User: The target is DNA polymerase III polC-type N-terminus I, from Laceyella.

Target sequence: MDQGRKALRQLFTEVGLPPEWLERELAHARIKEVRVDQAKRTWHVHLHAGEPLEPEIWQTLQQRVRQHFEPEVKVSFFFNMTV

Starting nanobody, numbered sequentially along the chain: QVQLVESGGGSVQAGGSLRLSCAASGNFAIIKGMGWFRQAPGKEREGVAALPTDQDVTYYADSVKGRFTVSLDNAKNTVYLQMNSLKPEDTALYYCAATKNSRLFDFLIPSKYDYWGQGTQVTVSA

Computed backbone of the complex, before any changes:
Amino acid sequence: MDQGRKALRQLFTEVGLPPEWLERELAHARIKEVRVDQAKRTWHVHLHAGEPLEPEIWQTLQQRVRQHFEPEVKVSFFFNMTV
Amino acid sequence: QVQLVESGGGSVQAGGSLRLSCAASGNFAIIKGMGWFRQAPGKEREGVAALPTDQDVTYYADSVKGRFTVSLDNAKNTVYLQMNSLKPEDTALYYCAATKNSRLFDFLIPSKYDYWGQGTQVTVSA
């Protein structure tokens, strides 16, 4: 049942992030929804996980995704804990 | 190739609900995403809600998040838009669309869609 993680895998592939994080540091994380502010070209990506992400992994993820897509697409992340 | 037929439009009062349906026929195997777009008179066509055909990620415009829900029945090749808490500013011609594009951040961009329905009118009175 890896269907709900395909979007996160695709993001890693597009950005060039280490795919091994998906099996370790982000093993339970998934993208569930994206909210779009079309006027501001901002994509709010809602990550869901069963546990908090390590700060370094969280920072690196956000930095690399922003560097890859900006300035044409602004990407912001919201982290949601799944209980 | 791929044909899209929308249904479910109509007139409702503010606060009401409507459910739009869009049945796809033809070569559905090449479709990577489906979505709903709308265009009000004098305005540009805008994305409303969309989803990839092979993922459980949904995309919503800020203006409709929390009120609209997009879903896909892969067995019937049909995408739905449940519209709740409708407002007069939701009045528009609603289009179903399908794309062969699988890029993560293209799913609400009209120029990235390959196939379009003829549209169904939604009118919300105050």

Model: Every structure and binding outcome here is a prediction from a modeled interface, not a measurement.

User: Would the binder bind better or worse after Tyr59→Phe + Phe105→Tyr?

Model: Neither; predicted binding is similar, so the starting design remains the parent sequence. In CDR2, Phe59 rests against target Val34 and Trp43 just as tyrosine does. In CDR3, Tyr105 keeps target Trp43 and Val75 but trades Leu11, Val45 and Phe69 for Val15, Phe77 and a backbone hydrogen bond to Glu14. These largely hydrophobic surfaces seem to accept either ring.

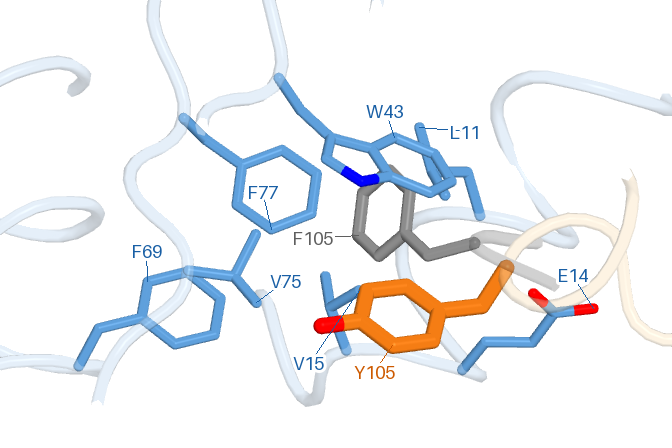
Phe105→Tyr near target Leu11, Glu14 and Trp43, with the old side chain gray, the new one orange and target residues blue. Each close-up shows one of several predicted models, with close polar atoms joined by dashes; the text follows the consensus of the predictions, so the two can differ.

User: In what direction, if any, would Tyr59→Leu + Leu108→Arg move binding?

Model: Sharply downward in the prediction, with no reliable bound arrangement. The parent's Tyr59 covers target Val34 and Trp43, and its CDR3 Leu108 meets Val36. Losing a ring or bringing charge to this nonpolar patch could each be responsible.

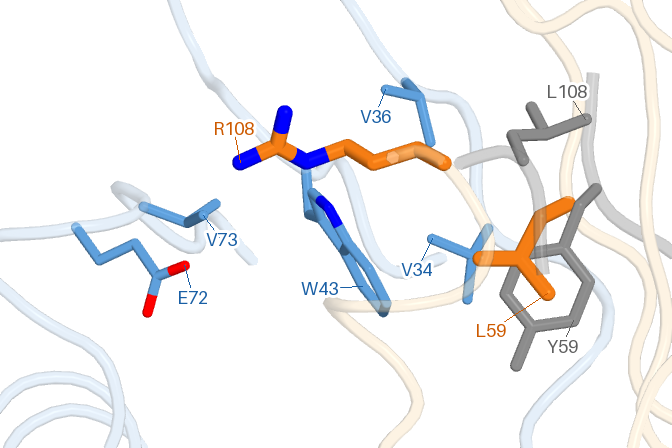
Leu108→Arg and Tyr59→Leu with target Val34, Val36 and Trp43.

User: How does Gln55→Asn + Asp56→Trp look for binding?

Model: Poor; modeled binding deteriorates. In CDR2, Gln55 hydrogen-bonds to target Gln10 and the Ala7 backbone, while the shorter Asn55 only grazes Gln3. Trp56 spreads over target Gln3, Lys6, Ala7 and Gln10, far more than aspartate reaches, but that apparently cannot replace the hydrogen bonds.

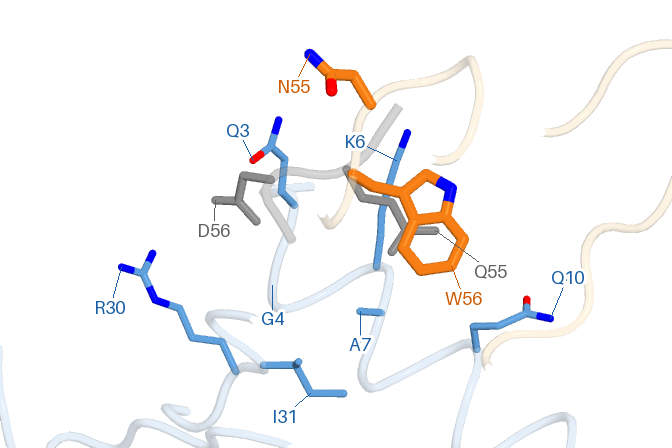
Asp56→Trp and Gln55→Asn with target Gln3, Lys6, Ala7 and Gln10.

User: Is binding worse or better with Asp54→Trp + Tyr59→Arg?

Model: Much worse, by prediction, and no convincing complex emerges. Tryptophan cannot keep the salt bridge from CDR2 Asp54 to target Lys6, and Arg59 puts charge where a ring meets target Val34 and Trp43. Either might explain it.

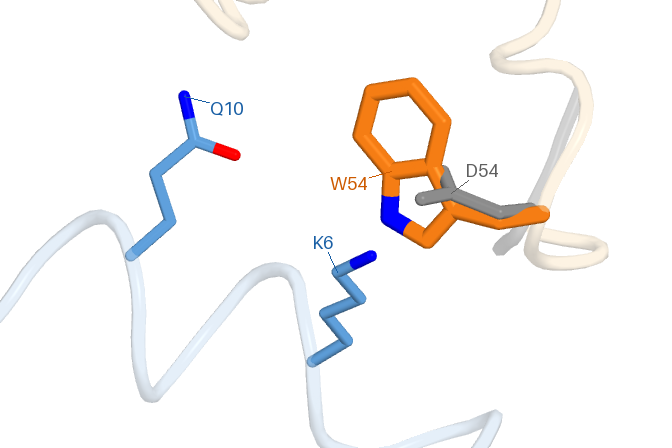
Asp54→Trp, overlaid on the parent's pose, near target Lys6 and Gln10.

User: Give a verdict on Phe107→Tyr + Leu108→Asp: tighter, looser or the same?

Model: Far looser, as computed. Either ring at CDR3 position 107 only brushes target Trp43. Asp108 still meets target Val36 and adds a hydrogen bond to Trp43, but binder Ile109 loses Trp43. Stripping water from a carboxylate on this nonpolar surface may cost more than the bond returns.

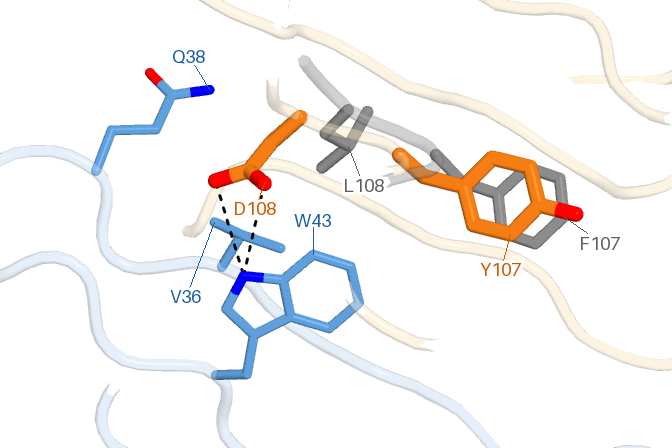
Leu108→Asp and Phe107→Tyr with target Val36, Gln38 and Trp43.

User: How would Thr58→Arg + Phe107→Tyr change engagement with the target?

Model: It strengthens predicted engagement, and this mutant becomes the parent sequence. Like threonine, CDR2 Arg58 pairs backbone to backbone with target Lys32 and Val34, while Tyr107 makes no lasting contact. The contacts leave the gain unexplained, though tolerance of Tyr107 points to Asp108 as the previous mutant's problem.

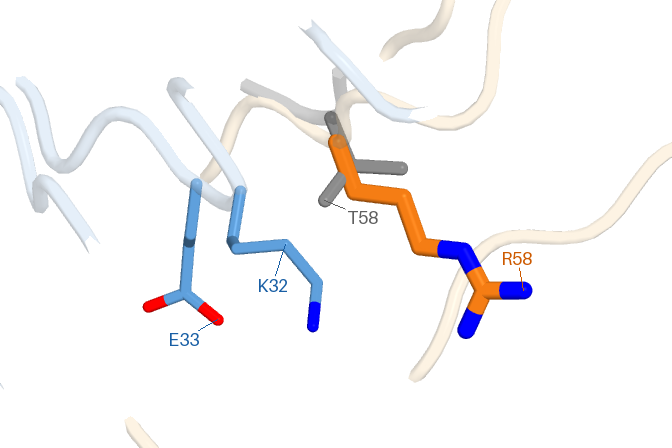
Thr58→Arg beside target Lys32 and Glu33.

User: Would the binder do better or worse after Gln55→Phe + Arg58→Tyr?

Model: Much worse, the model suggests. Phe55 lies against target Lys6, Ala7 and Gln10 but cannot make glutamine's two hydrogen bonds. Tyr58 keeps the backbone pairing with target Val34 and loses Lys32, and binder Arg103 loses a salt bridge to target Glu14. The combined polar losses probably matter.

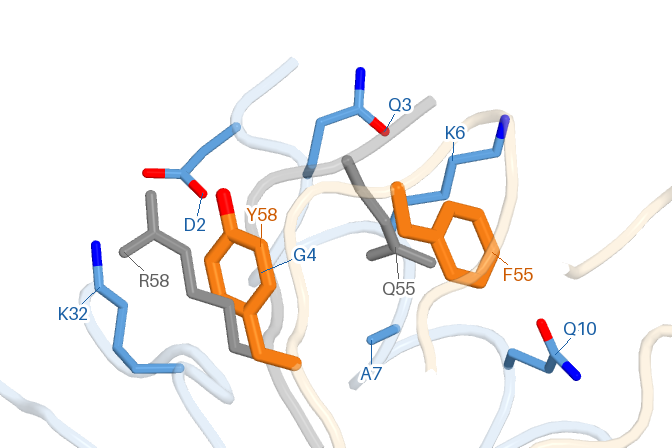
Gln55→Phe and Arg58→Tyr with target Lys6, Ala7, Gln10 and Lys32.

User: Which way would Asp56→His + Tyr59→Lys move binding?

Model: Steeply downward, with no dependable pose predicted. The parent's Asp56 touches target Gln3 and shares a backbone hydrogen bond with Asp2, while Tyr59 contacts Val34. His56 may contribute, but every mutant so far without an aromatic ring at 59 has fared this way.

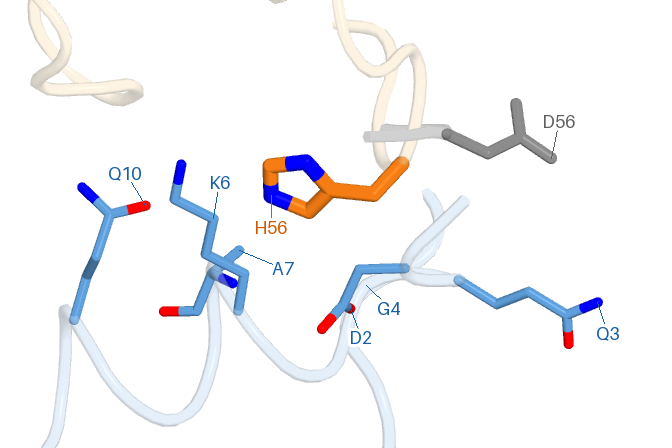
Asp56→His, overlaid on the parent's pose, near target Asp2, Gln3 and Lys6.

User: How does Thr53→Val + Ser102→Thr look?

Model: Poor; expected binding declines. CDR2 Thr53 only skims target Met1, and valine makes no stable contact. In CDR3, Thr102 loses serine's backbone hydrogen bond to target Gln10, and binder Gln55 loses its bond to Ala7. Branching at 102 may shift the loop, though Val53 could also play a part.

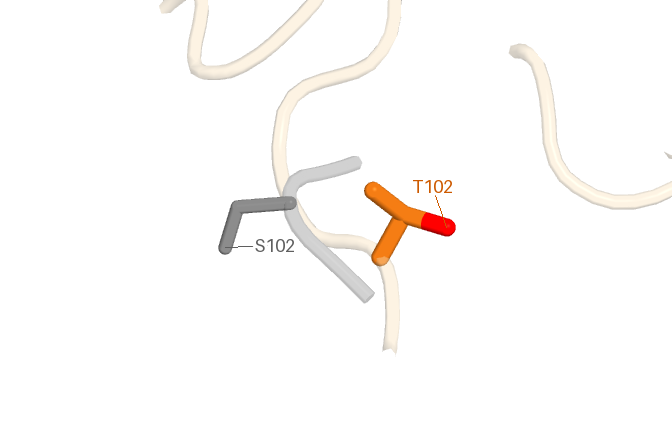
Ser102→Thr, with no target residue close enough to draw.

User: Is binding worse or better with Gln55→Tyr + Phe105→Val?

Model: Worse, as modeled. Tyr55 keeps a hydrogen bond to target Gln10 but not the one to Ala7. Val105 retains target Trp43 and Phe69 and gains Val73, yet loses Leu11, Val45 and Val75. It probably underfills that hydrophobic pocket, although the two effects cannot be separated.

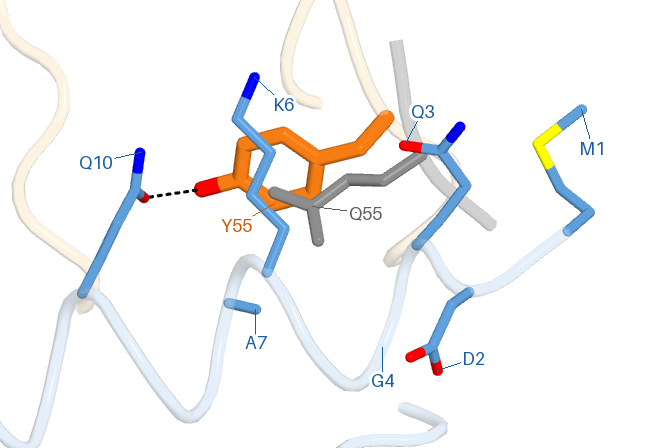
Gln55→Tyr with target Gln3, Lys6, Ala7 and Gln10.

User: Tighter, looser or the same for Asp54→Glu + Leu108→Asn?

Model: Looser, by prediction. Glu54 keeps the charge but loses the salt bridge to target Lys6, suggesting that length matters too. Asn108 still meets target Val36, but a polar amide is probably a poorer partner for valine than leucine is.

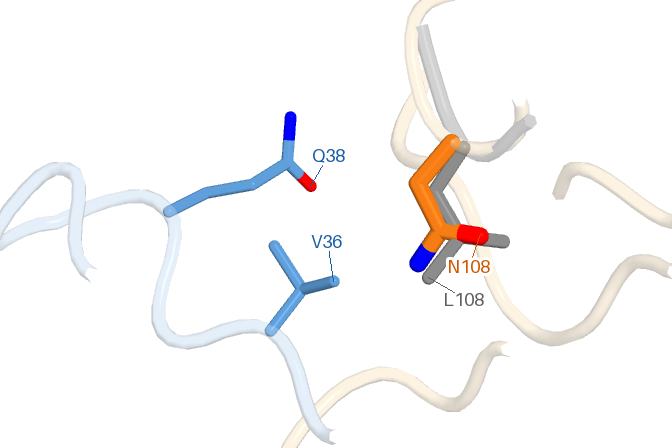
Leu108→Asn near target Val36 and Gln38.

User: How would Gln55→Glu + Arg58→Lys change engagement?

Model: It leaves computed engagement about unchanged, so the parent stays. Glu55 gives up target Gln10 and sits near the like-charged Asp2, but hydrogen-bonds to the backbone of Gly4, Lys6 and Ala7, which may compensate. Lys58 preserves arginine's charge and its backbone pairing with target Lys32 and Val34.

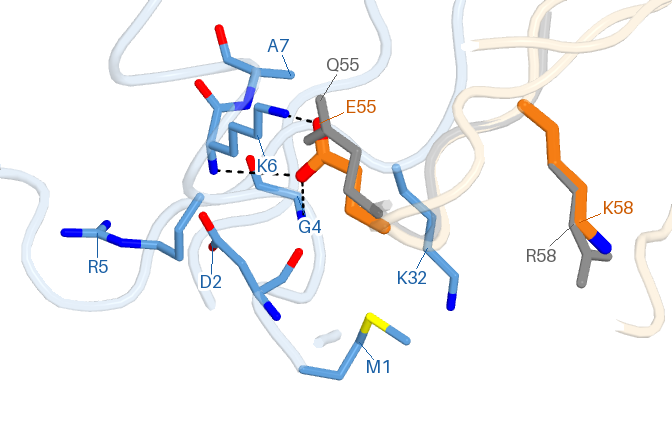
Gln55→Glu and Arg58→Lys with target Asp2, Gly4, Lys6, Ala7 and Lys32.

User: Would the binder bind better or worse after Arg58→Tyr + Ile109→Phe?

Model: Worse, according to the model. Tyr58 keeps both backbone partners, target Lys32 and Val34, and CDR3 Phe109 leans on Trp43 as isoleucine does, so the contacts do not explain the drop. Both mutants carrying Tyr58 decline, but neither isolates it.

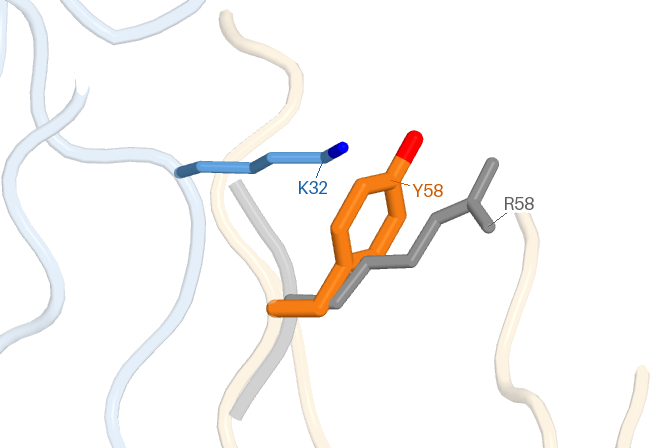
Arg58→Tyr beside target Lys32.

User: In what direction would Asp54→Asn + Leu104→Tyr move binding?

Model: Far downward in the prediction, without a trustworthy bound pose. Asn54 lacks the charge that pairs with target Lys6. CDR3 Leu104 nestles against Ala7 and Leu11 on a target helix, where tyrosine may be too bulky. Either change could be at fault.

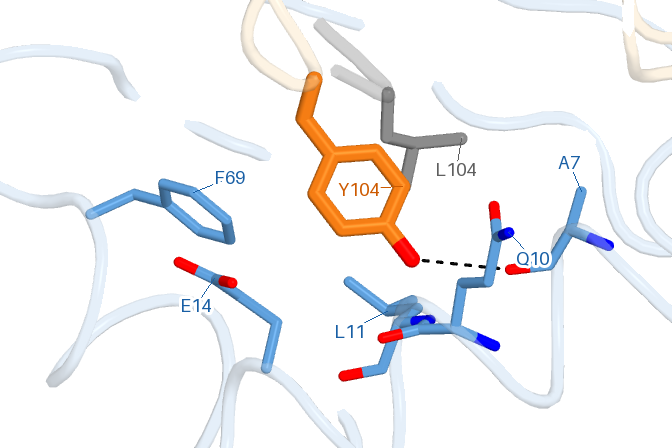
Leu104→Tyr with target Ala7, Gln10, Leu11 and Glu14.

User: How does Asn101→Ser + Ser111→Asp look?

Model: Promising: predicted binding improves, and both substitutions join the parent sequence. Neither CDR3 position holds a lasting contact before or after. However, binder Leu104 gains target Gln10 and Phe105 gains Val73, so the pair may act indirectly through the loop's shape.

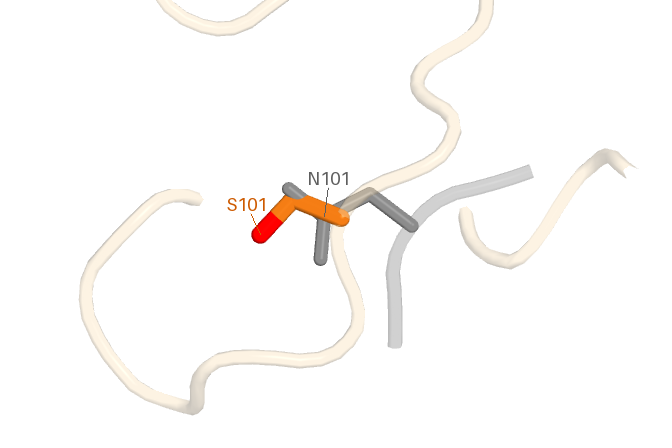
Asn101→Ser, with no target residue near enough to draw.

User: Is binding worse or better with Tyr59→Arg + Phe105→Leu?

Model: Far worse, with no credible complex predicted. Tyr59's ring no longer covers target Val34 and Trp43, and the smaller Leu105 may underfill the pocket of target Leu11, Trp43, Val45, Phe69, Val73 and Val75. Since Arg59 also appears in an earlier collapse, leucine's own effect is unclear.

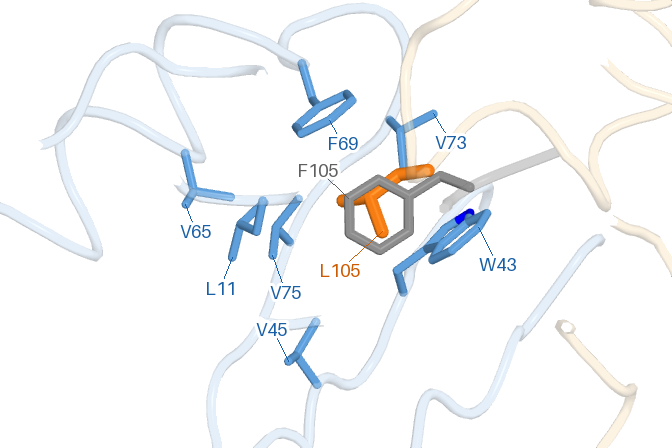
Phe105→Leu among target Leu11, Trp43, Val45, Phe69 and Val75.

User: What is the verdict on Ser102→Gly + Leu108→Pro?

Model: Tighter, as predicted, and both substitutions are carried forward. Gly102 keeps the backbone hydrogen bond to target Gln10. Pro108 retains target Val36 and adds Trp43 and a backbone hydrogen bond to Gln38, while binder Tyr59 loses Trp43 and Gly47 loses Gln38. Proline's compact nonpolar ring plausibly suits this patch, though glycine may share the credit.

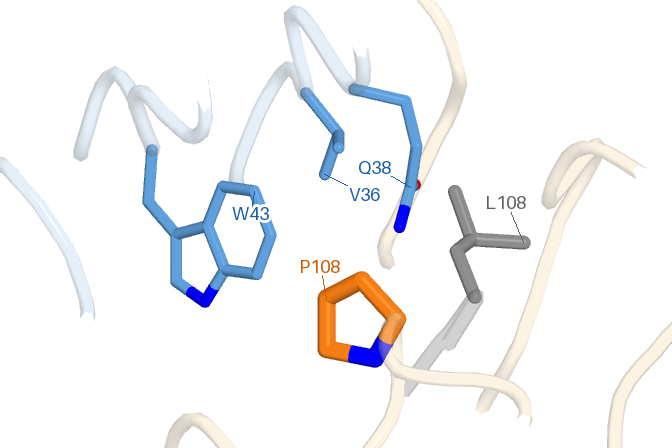
Leu108→Pro with target Val36, Gln38 and Trp43.

User: Which design is best overall?

Model: The one carrying Thr58→Arg + Asn101→Ser + Ser102→Gly + Phe107→Tyr + Leu108→Pro + Ser111→Asp. It is predicted to bind far better than the start, with a confidently modeled interface.

Its sequence: QVQLVESGGGSVQAGGSLRLSCAASGNFAIIKGMGWFRQAPGKEREGVAALPTDQDVRYYADSVKGRFTVSLDNAKNTVYLQMNSLKPEDTALYYCAATKSGRLFDYPIPDKYDYWGQGTQVTVSA

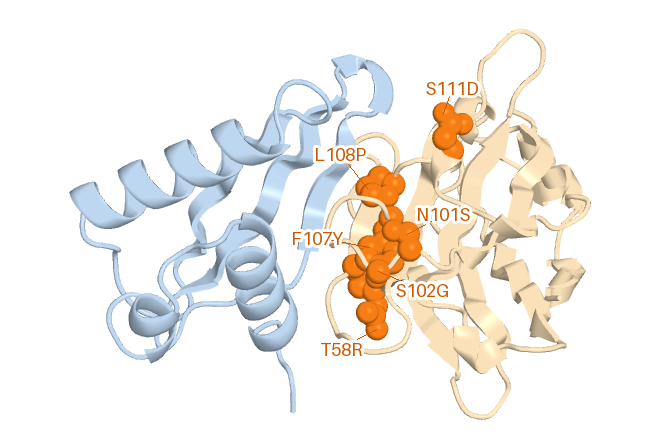
The final complex, with the target pale blue, the binder pale orange and side chains that differ from the start as orange spheres.

User: What does this target want from a binder?

Model: The predictions favor hydrophobic contact around target Trp43, flanked by hydrogen bonds. That means aromatic rings at binder 105, in the pocket, and 59, over target Val34, with nonpolar Leu104, Pro108 and Ile109 alongside. Along the target helix, they favor Asp54 for Lys6, glutamine or glutamate at 55 for backbone hydrogen bonds, and glycine or serine at 102 for Gln10. Binder Arg58 and framework Tyr60 and Asp62 pair through their backbones with target Lys32, Val34 and Val36, and lysine also appears acceptable at 58.

They disfavor losing the ring at 59 or 105, charged or polar side chains at 108, replacing Asp54, aromatics or asparagine at 55, and tyrosine at 58. Because every substitution comes paired with another, these preferences remain inferences.